Biochemist: This site mixes exposed greasy side chains with acids and arginines, so a binder has to cover the former while accommodating the charges. The target is a C4-type zinc ribbon domain-containing protein from Eisenbacteria bacterium.

Its sequence is: MNDQLQALVALQDLDLLIREAKDPERATQEEELGFPLGGVDKLERTRERLAKQIDDRLLQLYERMSRRYDRVVVRVEGSVCLGCFMGLPTAATRRVSDSRRVENCENCGRILYRI

Our starting 94-residue minibinder is: DPGALERLLDAFERRGQRELVDDFRNFSDYEEYKRNPRRRRVVRKNMKAVLRMKARELGVDVDDFPELFDDDEDGAAFDAALAAAVERERRRRQ

Modelled complex:
């Protein structure tokens, strides 16, 4: 997987943790998984450092799409986008596996990756 | 049984598959799924294919989940199972 995509997936995971840490009703389980409520500032500083590792255009795309979707960077399983569950053309599926370029779902616009 | 999808997802989660389970429980396009019959047919087919593939990978017997995998005329059994899973996750999040 592309280093930029790895960083972006990590950024999304971190953003989900930050959102949950700011929601008191959900914070208890996250504390048990290693991110205590008092650590929101630490999470946000970590986010800042991680975001600096990401190409500005890719980060801007991610940030823009985050206003629409809770999950912007999604996996492809078989030939299916796991964001919208619509099918991808065979050529698009191959391009995601190649990992040389960032690929977007033709149906929903989400950023695609494969493990 | 409208709990079939949750039972399958629980089986996947017990076998360490968390990301796929979350993808199904947090299906953000569910409102579009409910409104659009053509999209419903396509998405249902793709969801079944993904679930079947992962079940084979994890050693889960799809025959234990006929509501999800047997052919039915309009997908009513699958749709009921999906609705239950998505609605249960929405209540858990509130």
């Amino acid at each position: 997987m592309n280093d930029q995509l790895q960083a972006l997936v990590a950024l999304q995971d971190l953003d989900l943790l930050i959102r949950e840490a700011k929601d008191p009703e959900r914070a208890t389980q996250e504390e048990e998984l290693g991110f205590p409520l008092g650590g929101v500032d630490k999470l946000e500083r970590t986010r800042e450092r991680l975001a600096k590792q990401i190409d500005d255009r890719l980060l801007q795309l991610y940030e823009r799409m985050s206003r629409r979707y809770d999950r912007v960077v999604v996996r492809v399983e078989g030939s299916v986008c796991l964001g919208c569950f619509m099918g991808l053309p065979t050529a698009a599926t191959r391009r995601v596996s190649d990992s040389r370029r960032v690929e977007n779902c033709e149906n929903c616009g989400r950023i695609l990756y494969r493990i | 049984d409208p709990g079939a999808l949750e039972r399958l997802l629980d089986a996947f989660e017990r076998r360490g598959q968390r990301e796929l389970v979350d993808d199904f429980r947090n299906f953000s396009d569910y409102e579009e799924y409910k409104r659009n019959p053509r999209r419903r047919r396509v998405v249902r087919k793709n969801m079944k294919a993904v679930l079947r593939m992962k079940a084979r990978e994890l050693g889960v017997d799809v025959d234990d989940f006929p509501e999800l995998f047997d052919d039915d005329e309009d997908g009513a059994a699958f749709d009921a199972a999906l609705a239950a899973a998505v609605e249960r996750e929405r209540r858990r999040r509130q």

Structural biologist: Every structure and outcome here is computed, and none is measured.

Biochemist: The first candidate is S28D. The binder's loop residue Ser28 hydrogen-bonds to target Arg110. Is this a predicted upgrade over the start?

Structural biologist: Yes, and it becomes the incumbent, our best so far. Asp28 forms a salt bridge with Arg110 and hydrogen-bonds to the backbone of target Asp70 and Arg71. An acid probably suits this arginine-flanked spot, despite Asp70's like charge.

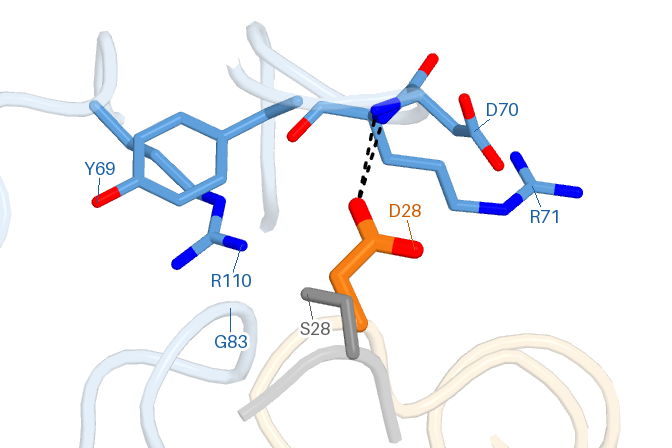
S28D near target Asp70, Arg71 and Arg110, with the old side chain gray, the new one orange and target residues blue. These views use one predicted model apiece and draw its polar contacts as dashes; the discussion ignores those that don't recur across predictions.

Biochemist: Next are D23A and V42I. In helix 2, Asp23 pairs with target Arg75 and touches Leu82; in helix 4, Val42 meets target Met86. Is predicted binding weaker?

Structural biologist: No, it's stronger, and both mutations stay. Ala23 contacts target Leu82 and Phe85, while Ile42 keeps Met86. More nonpolar contact may outweigh the lost salt bridge, though neither mutation can be credited alone.

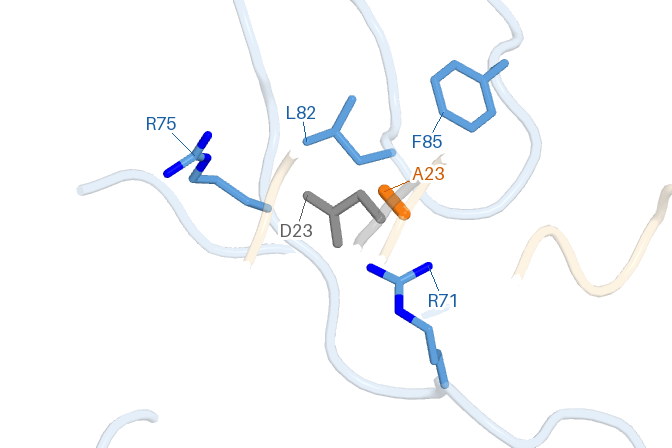
D23A beside target Arg75, Leu82 and Phe85.

Biochemist: R88A changes a helix 5 arginine with no lasting target contact. Does modelled binding go down?

Structural biologist: No, it stays level, so the incumbent stands. Alanine makes no lasting contact either.

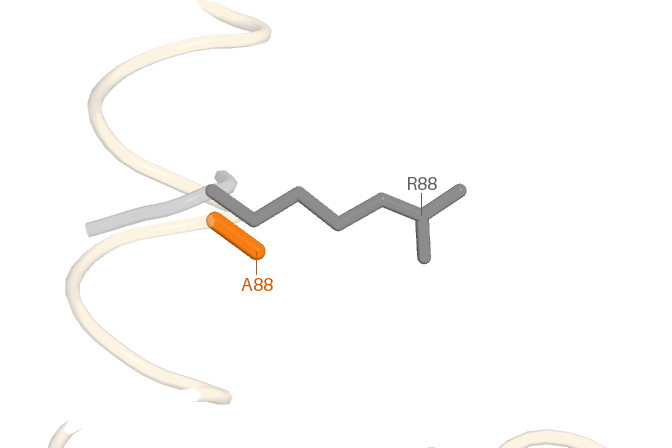
R88A, with no target residue close enough to draw.

Biochemist: What about M53L with V86I? Met53 in helix 4 rests against target Glu77, while the binder's Val86 in helix 5 has no steady partner. Is that a predicted upgrade?

Structural biologist: No, a sideways move, and neither is kept. Leu53 only grazes target Glu77 and Gly78, and Ile86 finds no partner. Both positions seem peripheral.

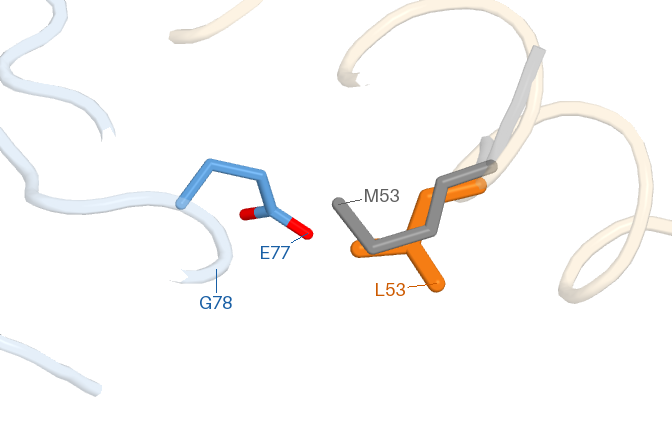
M53L near target Glu77 and Gly78.

Biochemist: V43I and V50N are both in helix 4. Val43 touches target Phe85, and Val50 touches target Glu77, Val80 and Leu82. Should this candidate bind less well?

Structural biologist: Yes, it's predicted to, so we drop it. Ile43 adds target Met86, while Asn50 hydrogen-bonds to Glu77 but loses Val80 and Leu82. Uncovering those greasy residues may be the cost, although the mutations aren't separated.

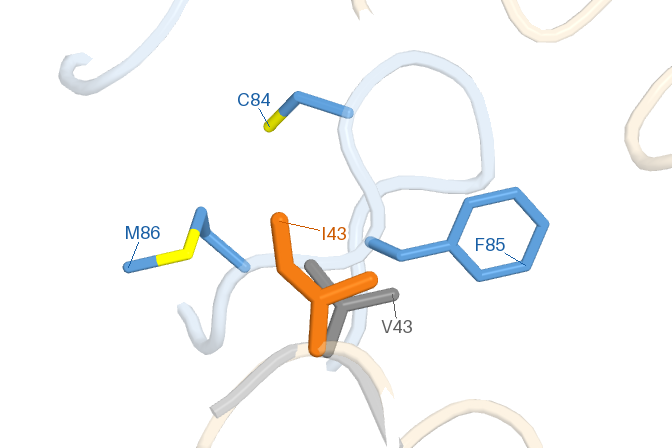
V43I beside target Cys84, Phe85 and Met86.

Biochemist: Leu20 in helix 2 lies against target Leu82. After L20M, does computed binding fall?

Structural biologist: No, it holds steady, and leucine stays. Methionine makes the same contact, so either hydrophobic side chain apparently serves.

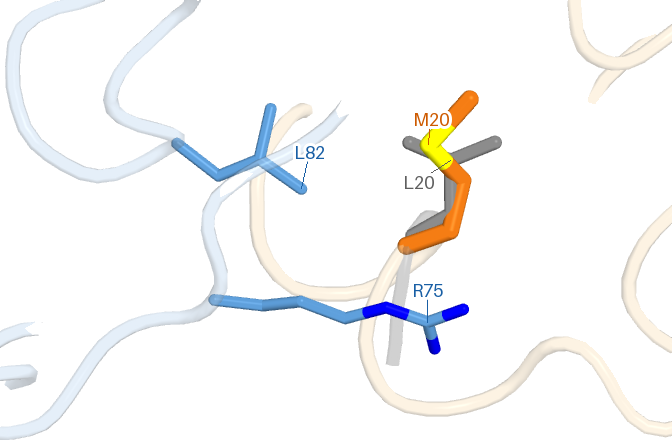
L20M near target Arg75 and Leu82.

Biochemist: M53I returns to the methionine resting on target Glu77. Is it an upgrade in the prediction?

Structural biologist: No, it's about even and isn't adopted. Ile53 has no steady target contact, suggesting that methionine's contributes little.

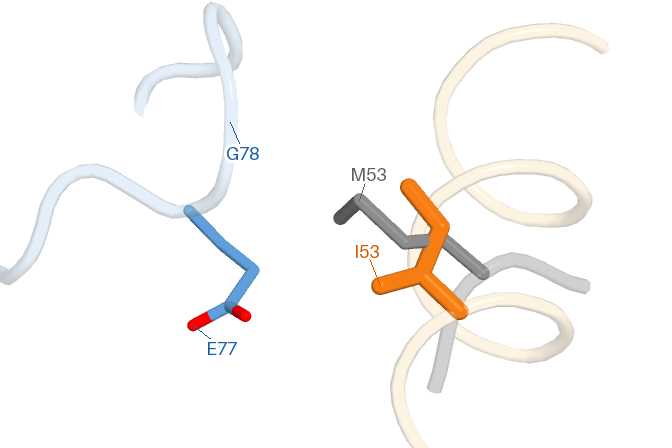
M53I near target Glu77 and Gly78.

Biochemist: Take E19Q with K54Y. Glu19 in helix 2 pairs with target Arg75 and hydrogen-bonds to Tyr113. Lys54 in helix 4 pairs with target Glu77 but sits near Arg75's like charge. Is expected binding poorer?

Structural biologist: No, just as good, and the incumbent remains. Gln19 keeps Tyr113, and Tyr54 hydrogen-bonds to Arg75 and Glu77. These new bonds may offset the two lost salt bridges.

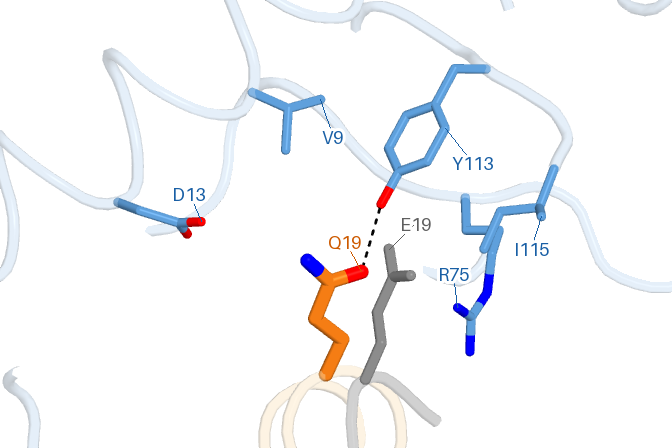
E19Q near target Arg75, Tyr113 and Ile115.

Biochemist: E19D shortens that same acid, the partner of target Arg75 and Tyr113. Does predicted binding drop?

Structural biologist: No, it stays level, and we keep glutamate. Asp19 retains the Tyr113 hydrogen bond without the salt bridge, which therefore looks dispensable.

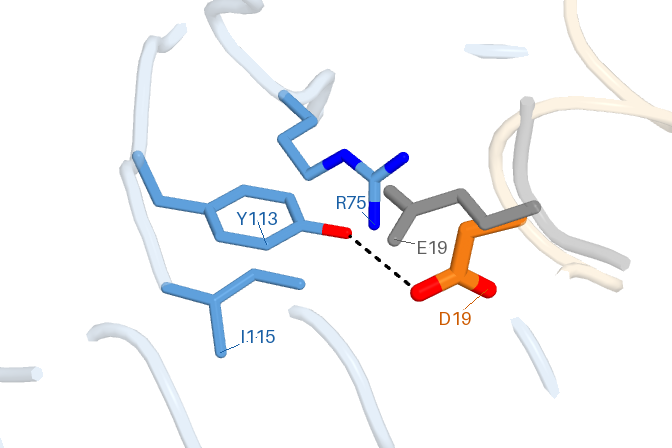
E19D near target Arg75, Tyr113 and Ile115.

Biochemist: Now E19Y with A23Y. Glu19 holds target Arg75 and Tyr113, and Ala23 touches target Leu82 and Phe85. Is this a modelled upgrade?

Structural biologist: Yes, and both join the incumbent. Tyr19 lies against target Arg75, Glu77 and Leu82, hydrogen-bonding to Glu77. Tyr23 covers target Arg71, Val74, Arg75 and Leu82 and hydrogen-bonds to Arg75's backbone. Tyrosine plausibly suits this mixed surface because its ring covers nonpolar atoms while its hydroxyl finds a polar partner.

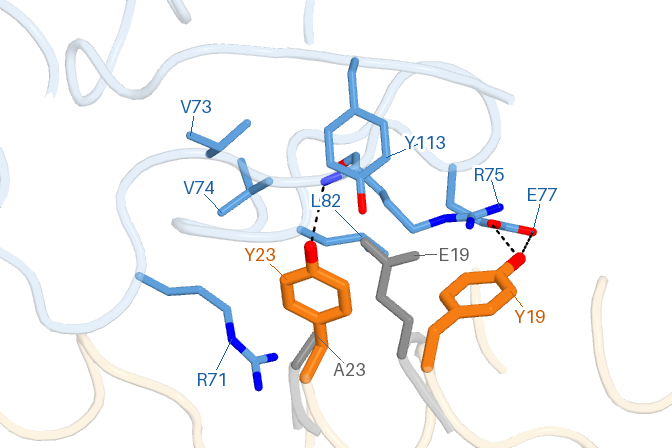
A23Y and E19Y beside target Arg71, Val74, Arg75, Glu77 and Leu82.

Biochemist: Y19M and Y23K replace both rings around target Arg75 and Leu82. Is the candidate predicted to bind less well?

Structural biologist: Yes, far less well, so the tyrosines stay. Met19 only brushes target Arg75 and Tyr113. Lys23 keeps Leu82 but puts a positive charge near target Arg71. Lost packing, lost hydrogen bonds and repulsion could all contribute.

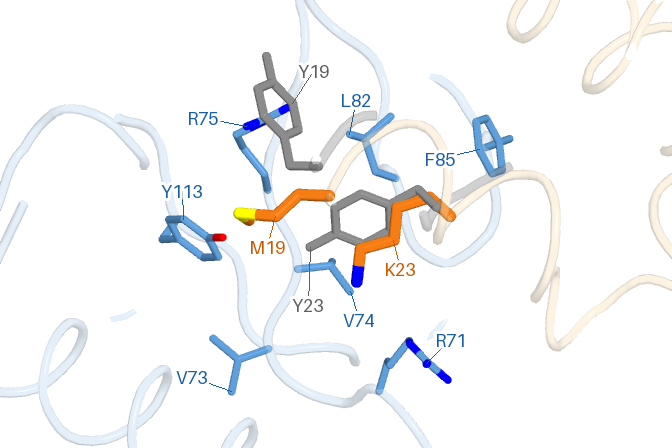
Y23K and Y19M near target Arg71, Arg75, Leu82 and Tyr113.

Biochemist: Consider D22E and F27L. Asp22 in helix 2 pairs with target Arg71, and the loop's Phe27 sits against target Phe85. Does computed binding decline?

Structural biologist: No, it's much the same, and neither carries forward. Glu22 scarcely reaches Arg71, while Leu27 still meets Phe85. A nonpolar side chain may be enough at 27.

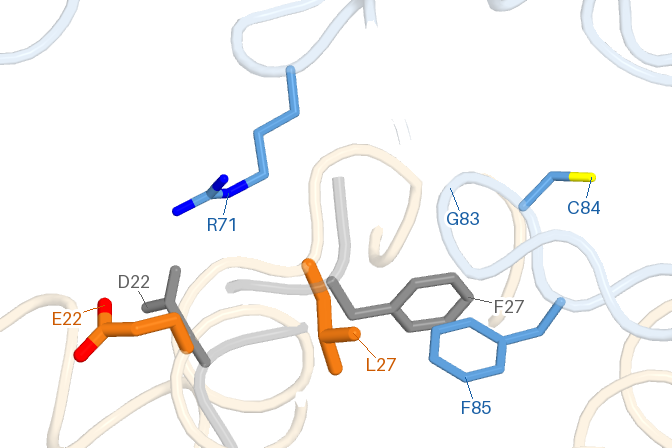
F27L and D22E near target Arg71, Cys84 and Phe85.

Biochemist: Then D28E with M53Y. Asp28, close to target Asp70, engages Arg110 and the Arg71 backbone; Met53 touches target Glu77. A predicted upgrade?

Structural biologist: No, a sideways step that we leave behind. Glu28 loses the salt bridge but contacts target Tyr69 and Asp70 and hydrogen-bonds to the Asp70 and Arg71 backbone, perhaps compensating. Tyr53 makes no steady contact.

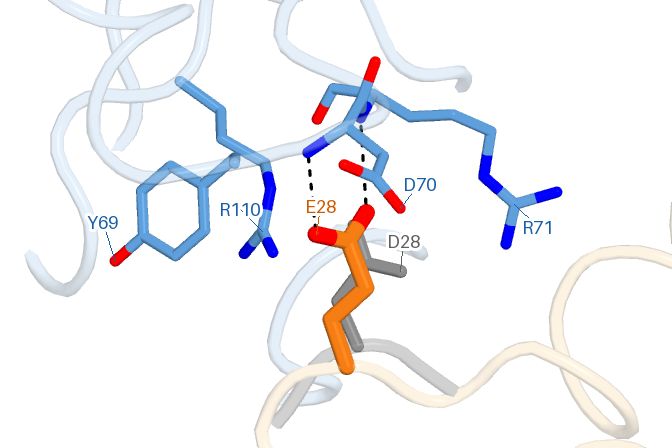
D28E beside target Tyr69, Asp70, Arg71 and Arg110.

Biochemist: F27K comes with R39M. Phe27 touches target Phe85, and Arg39 in helix 4 lies along target Met86. Is modelled binding weaker?

Structural biologist: Yes, much weaker, and the incumbent holds. Lys27 hardly meets target Cys84 and Phe85, and Met39 hardly meets Met86. A charge at 27 may suit this greasy patch poorly, but R39M could share the blame.

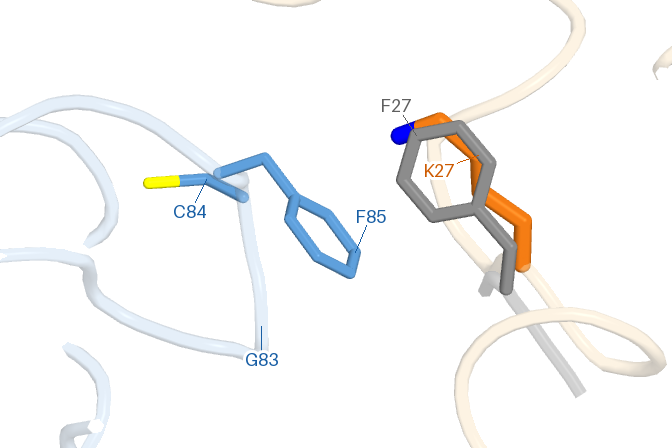
F27K near target Gly83, Cys84 and Phe85.

Biochemist: How about N46E with Q94D? Asn46 in helix 4 touches target Val80 and hydrogen-bonds to the Phe85 backbone. The binder's terminal Gln94 has no steady contact. Does predicted binding go down?

Structural biologist: Yes, sharply, so both are discarded. The prediction can't place this binder reliably, leaving no new contacts to read. I suspect N46E, since glutamate loses the amide's hydrogen-bond donor and could bury a charge, but that is inference.

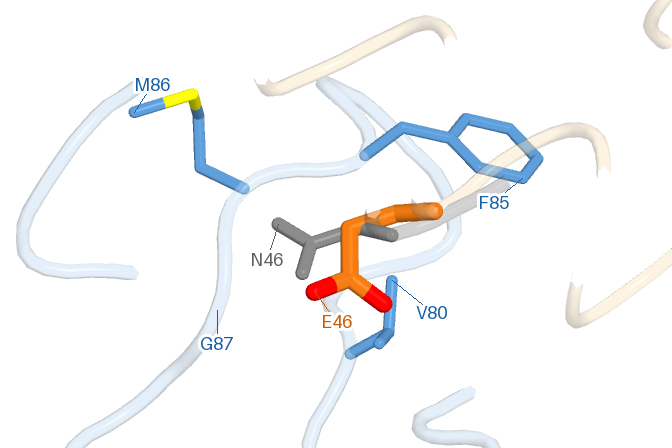
N46E near target Val80, Phe85, Met86 and Gly87.

Biochemist: Y23H changes the ring that spans target Arg71, Val74, Arg75 and Leu82. Is it an expected upgrade?

Structural biologist: No, a downgrade, and tyrosine stays. His23 keeps Arg71 and Leu82 but loses Val74 and Arg75, including the backbone hydrogen bond. Neighboring Tyr19 takes over that bond and leaves target Glu77. Histidine is probably too short to do tyrosine's job.

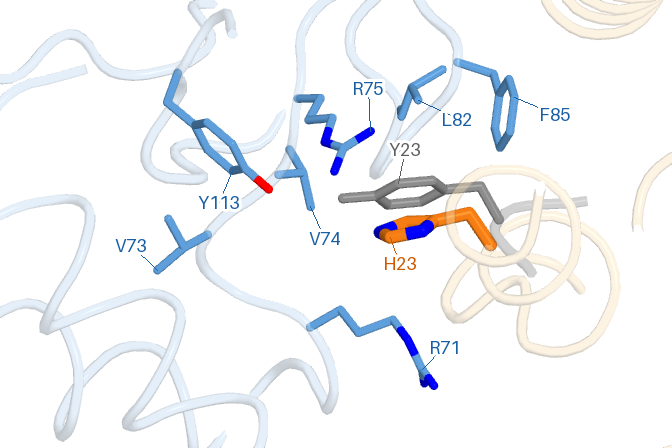
Y23H beside target Arg71, Val74, Arg75 and Leu82.

Biochemist: Which design is best overall?

Structural biologist: The one carrying E19Y, D23Y (by way of alanine), S28D and V42I. It is predicted to bind far better than the start, with a confidently modelled interface.

Its sequence is: DPGALERLLDAFERRGQRYLVDYFRNFDDYEEYKRNPRRRRIVRKNMKAVLRMKARELGVDVDDFPELFDDDEDGAAFDAALAAAVERERRRRQ

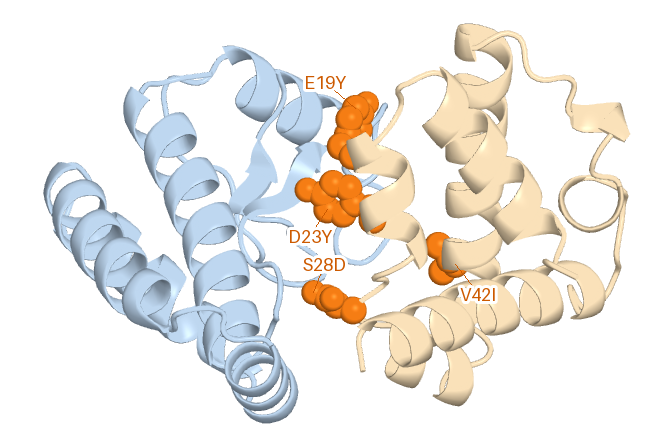
The final complex, with the target pale blue, the binder pale orange and side chains that differ from the start as orange spheres.

Biochemist: So what does this target want from a binder?

Structural biologist: The predictions favor tyrosines at binder positions 19 and 23, around target Arg75 and Leu82, with the clearest evidence for 23. They favor an acid at 28, by target Arg71 and Arg110. They also favor nonpolar side chains at 20, 27, 42 and 50 over target Val80, Leu82, Phe85 and Met86, plus Asn46 at the Phe85 backbone, although much of that evidence comes from paired mutations. Binder positions 53, 86 and 88 appear tolerant. Avoid histidine at 23 and, more tentatively, lysine at 23 or 27, methionine at 19 or 39, glutamate at 46 and asparagine at 50. Overall, the predictions favor covering the greasy patch and hydrogen-bonding to the nearby backbone over preserving every salt bridge.